Fitting a nanobody to the helical face of a DUF732 protein

The starting design is a nanobody that lies against a mostly helical surface of its target, a DUF732 domain-containing protein from Pseudomonadota. All structures and binding outcomes here are computed, and none is measured.

Target sequence: MTFKRRVKEVMSKGLWMKRVPQRRVRASVLALAAALSLPLHAADMGDTDAQYAAVATLGESNGIALQCKYLDLVREMKQAVVAHAPKERSFGMAFDDATNRAFLAFAHENATCPTHATLAQQVGERIEGVARAFAAQ

Starting nanobody: EVQLQASGGGLVQAGGSLRLSCAASRSISGFYFMGWYRQAPGKQRELVASIFGSGSTEYPDSVKGRFAISRDNAENTVYLQMNSLKPEDTAVYYCNTIDNDIEDFWGQGTQVTVSS

Predicted structure:
């Protein structure tokens, strides 16, 4: 399994850390907090699989919501993908493929719809997962 | 507001083919989901084909390989090609869409009767 690496380094002006805390607190342990600038570029490289997985996982809940006619949840999940994912066909396709598979499976298994409250909780957790996957640095 | 007009049903002998059409009153490029359902007398309505805006399609095993859903954005029409028809395919067929604002629309049914 090979992933294409598209590394884009963004030079950080991490001068935010010029302020030295007062010495009233215990003698300084050297804080190595200056490395935050690197994670910003890593999000484009290391997180693509997690991004696709998060979108597909949300799509599974969307297929159930669509079959159960919880259209407010369908609207919320579609909005979450638009808000957090780049406008690329590949992410929309991943969401739709997962939605379609779950929708068909639920329709033909005579499955009992979860309650709106139960599915809404799962949807909320999975929307947060999408947000984290695209905000990861 | 979307209006859907389903047509193309009729009487056909087993082994025959039909193509159903679902004409929309607006551009179907703005639809998120389009599907065909059928309902036989005394039975529950069942999904037989789905297509999403991305082009993702799915079919239940009962019709997979025999039915094909497609769309023509220029004609604002969704099609269901039904081949190798069997008497158990006899039903009223309905088209359904959900648009990009996640509003649900249904067409009138079209009768398909497959004689042995």
């Amino acid at each position: 399994m090979t992933f294409k690496r598209r590394v884009k380094e963004v030079m950080s002006k991490g001068l935010w850390m010029k302020r030295v805390p007062q010495r009233r607190v215990r003698a300084s342990v050297l804080a190595l907090a200056a490395a935050l600038s690197l994670p910003l570029h890593a999000a484009d490289m290391g997180d693509t699989d997690a991004q696709y997985a998060a979108v597909a996982t949300l799509g599974e809940s969307n297929g159930i919501a669509l079959q159960c006619k919880y259209l407010d949840l369908v609207r919320e999940m579609k909005q979450a993908v638009v808000a957090h994912a780049p406008k690329e066909r590949s992410f929309g396709m991943a969401f739709d493929d997962a939605t379609n598979r779950a929708f068909l499976a639920f329709a033909h298994e005579n499955a009992t719809c979860p309650t709106h409250a139960t599915l809404a909780q799962q949807v909320g957790e999975r929307i947060e997962g999408v947000a984290r996957a695209f905000a990861a640095q | 507001e979307v209006q859907l007009q389903a047509s193309g049903g009729g009487l056909v002998q087993a082994g025959g083919s039909l193509r159903l059409s679902c004409a929309a009153s607006r551009s179907i490029s703005g639809f998120y989901f389009m599907g065909w359902y059928r309902q036989a007398p005394g039975k529950q309505r069942e999904l037989v084909a789905s297509i999403f805006g991305s082009g993702s399609t799915e079919y239940p095993d009962s019709v997979k390989g025999r039915f094909a859903i497609s769309r023509d954005n220029a004609e604002n029409t969704v099609y269901l090609q039904m081949n190798s028809l069997k008497p158990e395919d006899t039903a009223v067929y309905y088209c359904n869409t959900i648009d990009n604002d996640i509003e649900d629309f249904w067409g009138q049914g079209t009768q398909v009767t497959v004689s042995s």

Residues are numbered sequentially along each chain, not by an antibody scheme. The binder's CDR2 loop follows the target helix bearing Asp96 and Asn100, offering Phe52, Glu58 and hydrogen bonds from Ser50, Ser54 and Ser56. In CDR1, Tyr32 hydrogen bonds to target Asn62, while Phe33 joins framework Leu47 against target Phe103. CDR3 sets Ile102 on target Leu71, Val74 and Arg75, and pairs Asp104 with target Lys69. Each trial mutates the best design so far, called the incumbent.

Trial 1 makes Phe33Pro, which is predicted to be strongly deleterious. The phenylalanine rests against target Phe103, whereas the proline variant cannot be placed reliably on the target. Proline offers less nonpolar surface and restricts the backbone, so it may both lose this contact and distort CDR1.

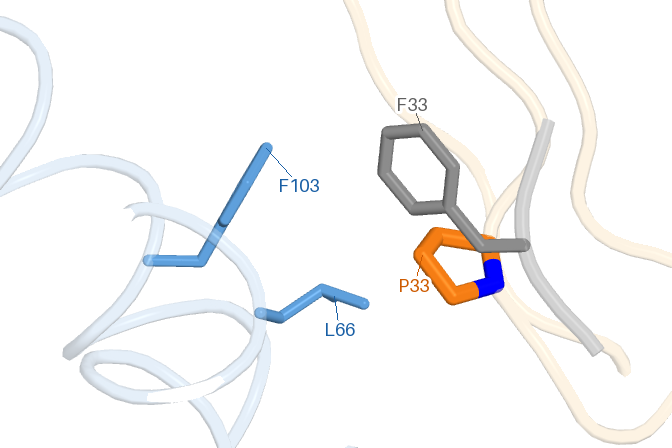
Phe33Pro overlaid on the earlier pose near target Leu66 and Phe103, with the old side chain gray, the new one orange and target residues blue. Here and below, any dashes link polar atoms that lie close in one sampled model; the text counts only contacts that most of the models share.

Trial 2 combines Gly53Lys with Ile102Met and is expected to enhance affinity. Gly53 only grazes target Asp96, and the lysine finds no lasting partner. Met102 keeps the isoleucine's contacts with target Leu71, Val74 and Arg75 and reaches Lys78 too, though the backbone hydrogen bond to Arg75 disappears. Binder Phe33 also picks up target Leu66. The longer methionine may help, but the effects of the mutations cannot be separated here. Both pass into the new incumbent.

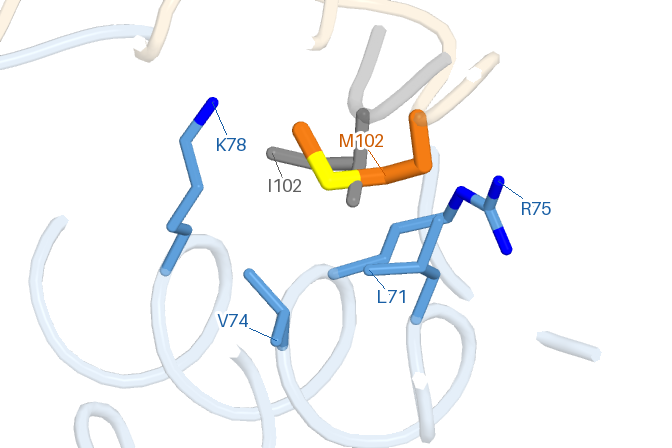
Ile102Met beside target Leu71, Val74, Arg75 and Lys78.

In trial 3, Tyr59Pro and Ile98Arg together are predicted to be neutral. Position 59 gives up only a marginal contact with target Leu104. Where Ile98 leans on target Leu66, the arginine hydrogen bonds to Gln67 and the backbone of Leu66 and Gln67, and lies against Phe103. The nanobody also adopts a different pose, so the new bonds may be offset by other changes in fit. Neither mutation is kept.

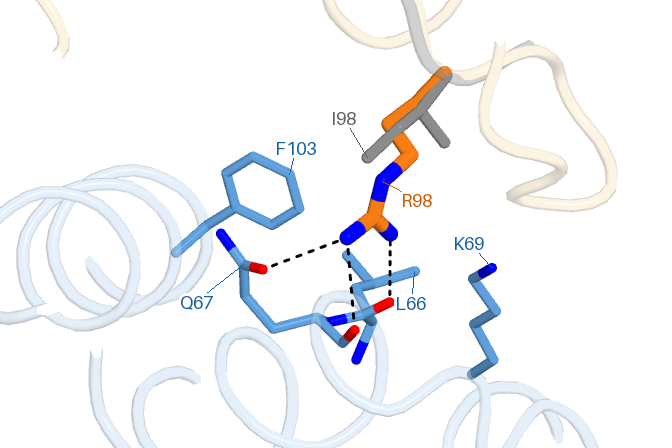
Ile98Arg with target Leu66, Gln67, Lys69 and Phe103, the old binder overlaid on the new pose.

Trial 4, Phe52Met, is predicted to boost binding. Like the ring it replaces, methionine lies across target Asp96, Thr99 and Asn100, but it does not touch Leu66, and binder Tyr32 loses a hydrogen bond to target Asp96. These losses do not explain a gain; perhaps a flexible nonpolar chain follows the helix surface better than a rigid ring. Met52 joins the incumbent.

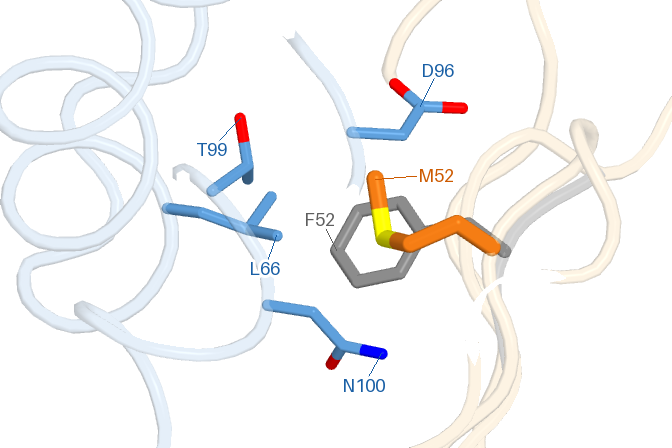
Phe52Met near target Leu66, Asp96, Thr99 and Asn100.

Trial 5 tests Met52Asn, and the variant ranks far worse. Methionine's fit against target Asp96, Thr99 and Asn100 gives way to a complex with no dependable arrangement. Although those target residues are polar, their carbon atoms offer a surface to cover, and asparagine is probably too short and polar to cover it.

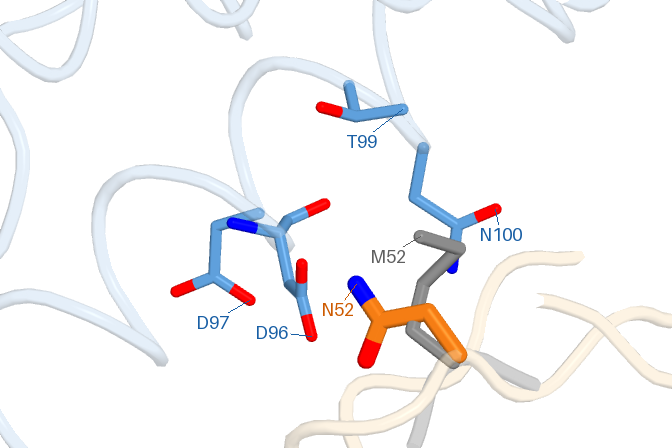
Met52Asn overlaid on the earlier pose, with target Asp96, Asp97, Thr99 and Asn100.

Phe33Leu, in trial 6, is predicted to be beneficial. Leucine keeps the contact with target Phe103 and releases Leu66. Elsewhere, binder Ser50 gains a backbone hydrogen bond with target Asn100, and binder Glu58 forms a salt bridge with target Arg101. A smaller side chain that stays hydrophobic, without proline's backbone restriction, may let CDR2 settle more closely. This variant becomes the incumbent.

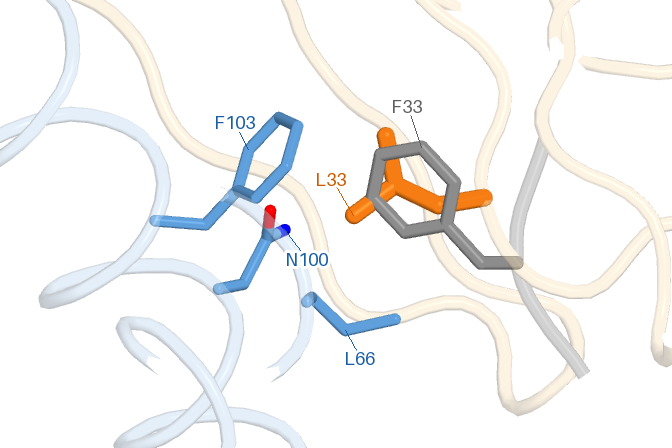
Phe33Leu near target Leu66, Asn100 and Phe103.

Trial 7 introduces Ser50Arg, which is expected to reduce affinity sharply. Arginine still hydrogen bonds to target Asn100 and now presses against it and Phe103, but the backbone hydrogen bond is gone. Binder Leu33 loses target Phe103, and binder Glu46 loses target His108. New contacts with target Leu104 and Arg75 do not compensate. The likely problem is bulk in a space suited to serine.

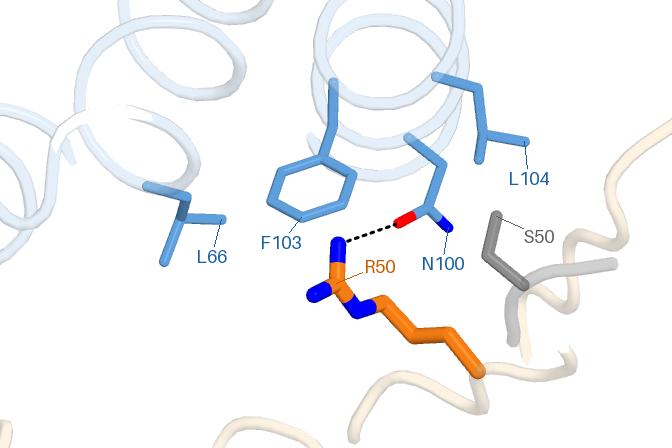
Ser50Arg among target Leu66, Asn100, Phe103 and Leu104.

With Met52Arg, trial 8 ranks far worse than the incumbent. A positive charge might seem a good partner for target Asp96, yet no convincing pose emerges to replace the methionine's contacts with Asp96, Thr99 and Asn100. Since asparagine and arginine both fare badly while phenylalanine and methionine are accommodated, the position appears to need nonpolar character more than length alone.

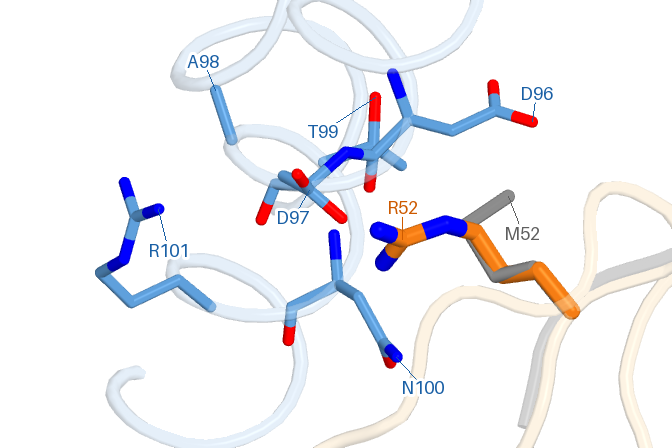
Met52Arg overlaid on the earlier pose, along the target stretch from Asp96 to Arg101.

Trial 9 pairs Tyr32Lys with Tyr59Leu and is predicted to diminish binding greatly. In the incumbent, Tyr32 hydrogen bonds to target Asn62 and lies against Leu66 and Lys78, while binder Tyr59 only brushes target Leu104. The variant's placement is too uncertain to assign contacts. Tyr32Lys is the likelier cause, since it removes a well-connected ring and could put a positive charge beside target Lys78, but the trial does not isolate it.

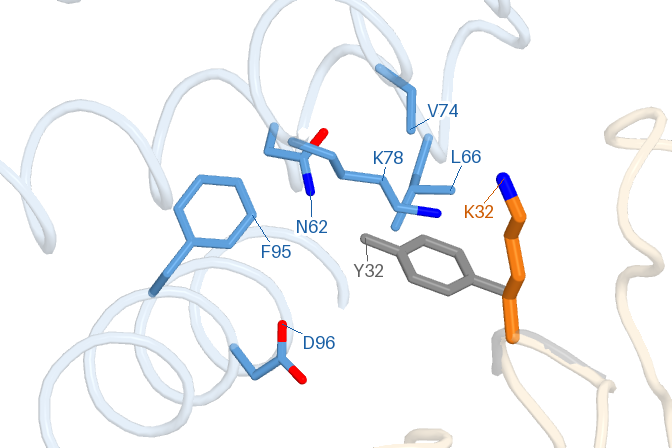
Tyr32Lys overlaid on the earlier pose, with target residues including Asn62, Leu66 and Lys78.

Trial 10 makes Ser54Gly, with essentially no change in predicted binding. Serine touches target Met93 and hydrogen bonds to Asp96, whereas glycine scarcely reaches Asp96. Binder Leu47 meanwhile gains a contact with target Ala107. The serine's hydrogen bond may be worth little, as is common when water can take its place. The incumbent retains Ser54.

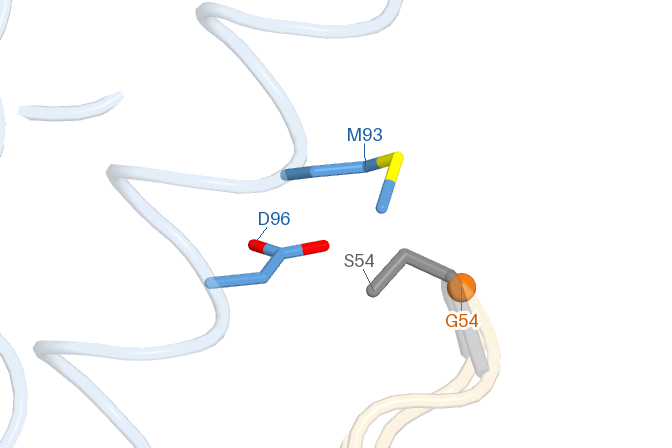
Ser54Gly beside target Met93 and Asp96.

Glu58Gln, in trial 11, is predicted to be neutral. Glutamine lies against target Asn100 and Arg101 as glutamate does, but cannot form the salt bridge to Arg101. Shape therefore seems to matter more than charge here, and that bridge alone is unlikely to explain the gain in trial 6. Glu58 stays.

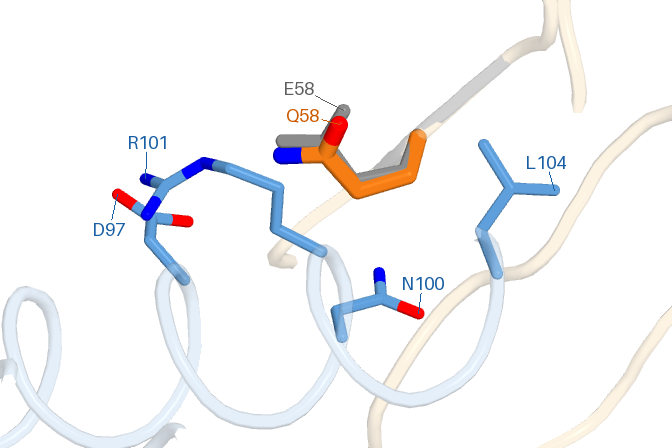
Glu58Gln with target Asp97, Asn100, Arg101 and Leu104, the old binder overlaid on the new pose.

Trial 12 combines the reversion Leu33Phe with Asp104Glu, and ranks worse. Glu104 preserves the salt bridge to target Lys69 and adds packing against it. Phe33 again touches target Leu66 as well as Phe103. Hydrogen bonds to target Asp96 and Arg75 appear elsewhere, but binder Tyr32 loses target Leu66, binder Glu46 loses target His108, and binder Ser50 loses its backbone bond with target Asn100. Trial 6 suggests that the reversion is responsible, leaving the effect of Asp104Glu unresolved. Neither is adopted.

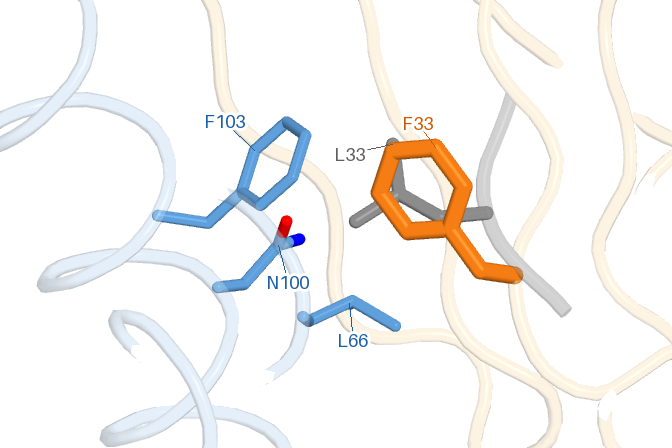
Leu33Phe near target Leu66, Asn100 and Phe103.

In trial 13, Tyr32Trp is predicted to be strongly deleterious. Tryptophan still meets target Leu66 and Lys78 and adds Val74, but lacks the hydrogen bond to Asn62. In the binder's CDR3, Ile98 parts from target Phe103 and Met102 from target Leu66. The larger ring may displace its neighbors as well as giving up tyrosine's hydroxyl, so an aromatic side chain alone does not seem sufficient.

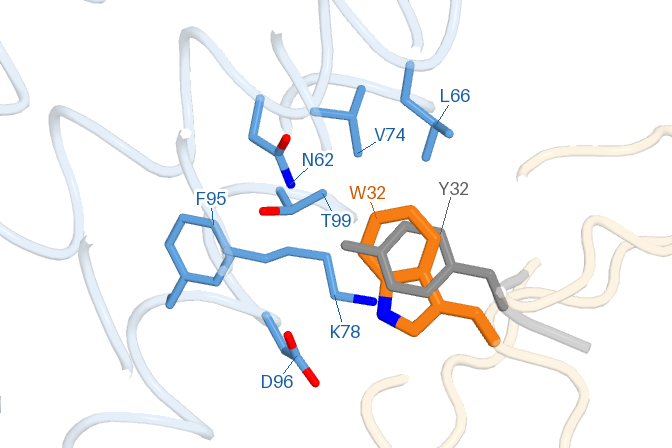
Tyr32Trp among target residues including Asn62, Leu66, Val74 and Lys78.

Trial 14 makes the reversion Met102Ile, which ranks about level with the incumbent. Methionine at this stage touches target Leu66, Leu71 and Val74; isoleucine covers the same patch and adds Lys69, while binder Leu47 gains target Ala107. Either hydrophobic side chain appears to serve. This hints that Gly53Lys contributes to the gain in trial 2, although the surrounding design has since changed. Met102 is retained.

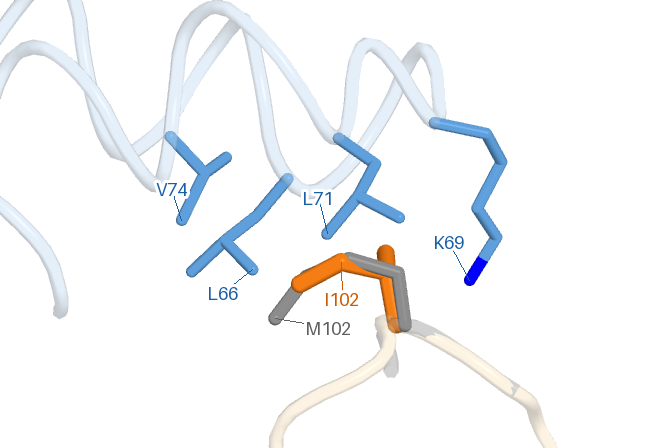
Met102Ile with target Leu66, Lys69, Leu71 and Val74, the old binder overlaid on the new pose.

Trial 15, Ser56Arg, is expected to reduce affinity. Serine sits against target Asp96 and Asp97 and hydrogen bonds to Asp97 and Asn100. Arginine forms a salt bridge with Asp97, reaches Met93 and keeps the backbone bond with Asn100, but loses the serine's side-chain hydrogen bonds and its contact with Asp96. A small, well-placed hydroxyl apparently suits this site better than a long charged chain.

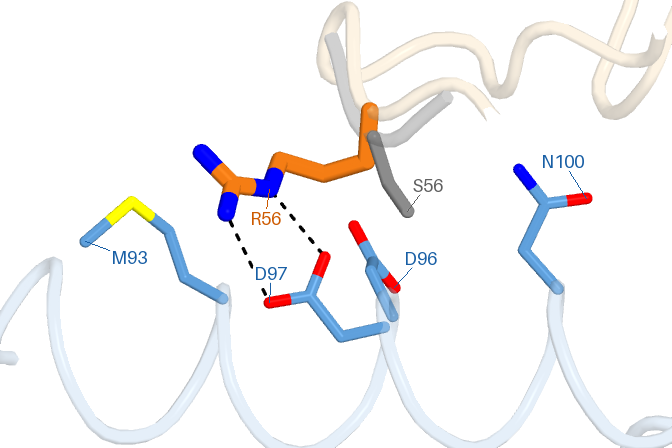
Ser56Arg beside target Met93, Asp96, Asp97 and Asn100.

The best design overall is the incumbent from trial 6, carrying Phe33Leu, Phe52Met, Gly53Lys and Ile102Met. It ranks far better than the starting design, and its interface is predicted with confidence.

Final nanobody: EVQLQASGGGLVQAGGSLRLSCAASRSISGFYLMGWYRQAPGKQRELVASIMKSGSTEYPDSVKGRFAISRDNAENTVYLQMNSLKPEDTAVYYCNTIDNDMEDFWGQGTQVTVSS

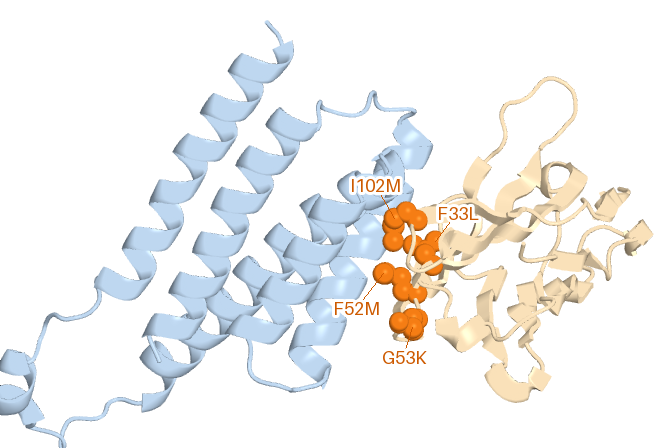
The final complex, with the target pale blue, the binder pale orange and the side chains that differ from the start as orange spheres.

The predictions favor a binder that fits closely along the target helix from Asp96 to Phe103. On the binder, that means small hydrogen-bonding serines at positions 50 and 56 to engage target Asn100, a flexible nonpolar methionine at 52, and leucine in preference to phenylalanine at 33, against target Phe103. Alongside, they favor tyrosine at binder position 32, linking target Asn62, Leu66 and Lys78, and either methionine or isoleucine at 102, on the hydrophobic patch of target Leu66, Leu71 and Val74. An acidic residue at binder position 104 pairs with target Lys69, though its importance is untested, while the binder's Ser54 hydroxyl and Glu58 charge each appear dispensable.

The changes to avoid in the binder are proline at 33, asparagine or arginine at 52, arginine at 50 or 56, and tryptophan or probably lysine at 32. On this surface, the predictions reward side chains of fitting size and polarity more consistently than added contacts or salt bridges.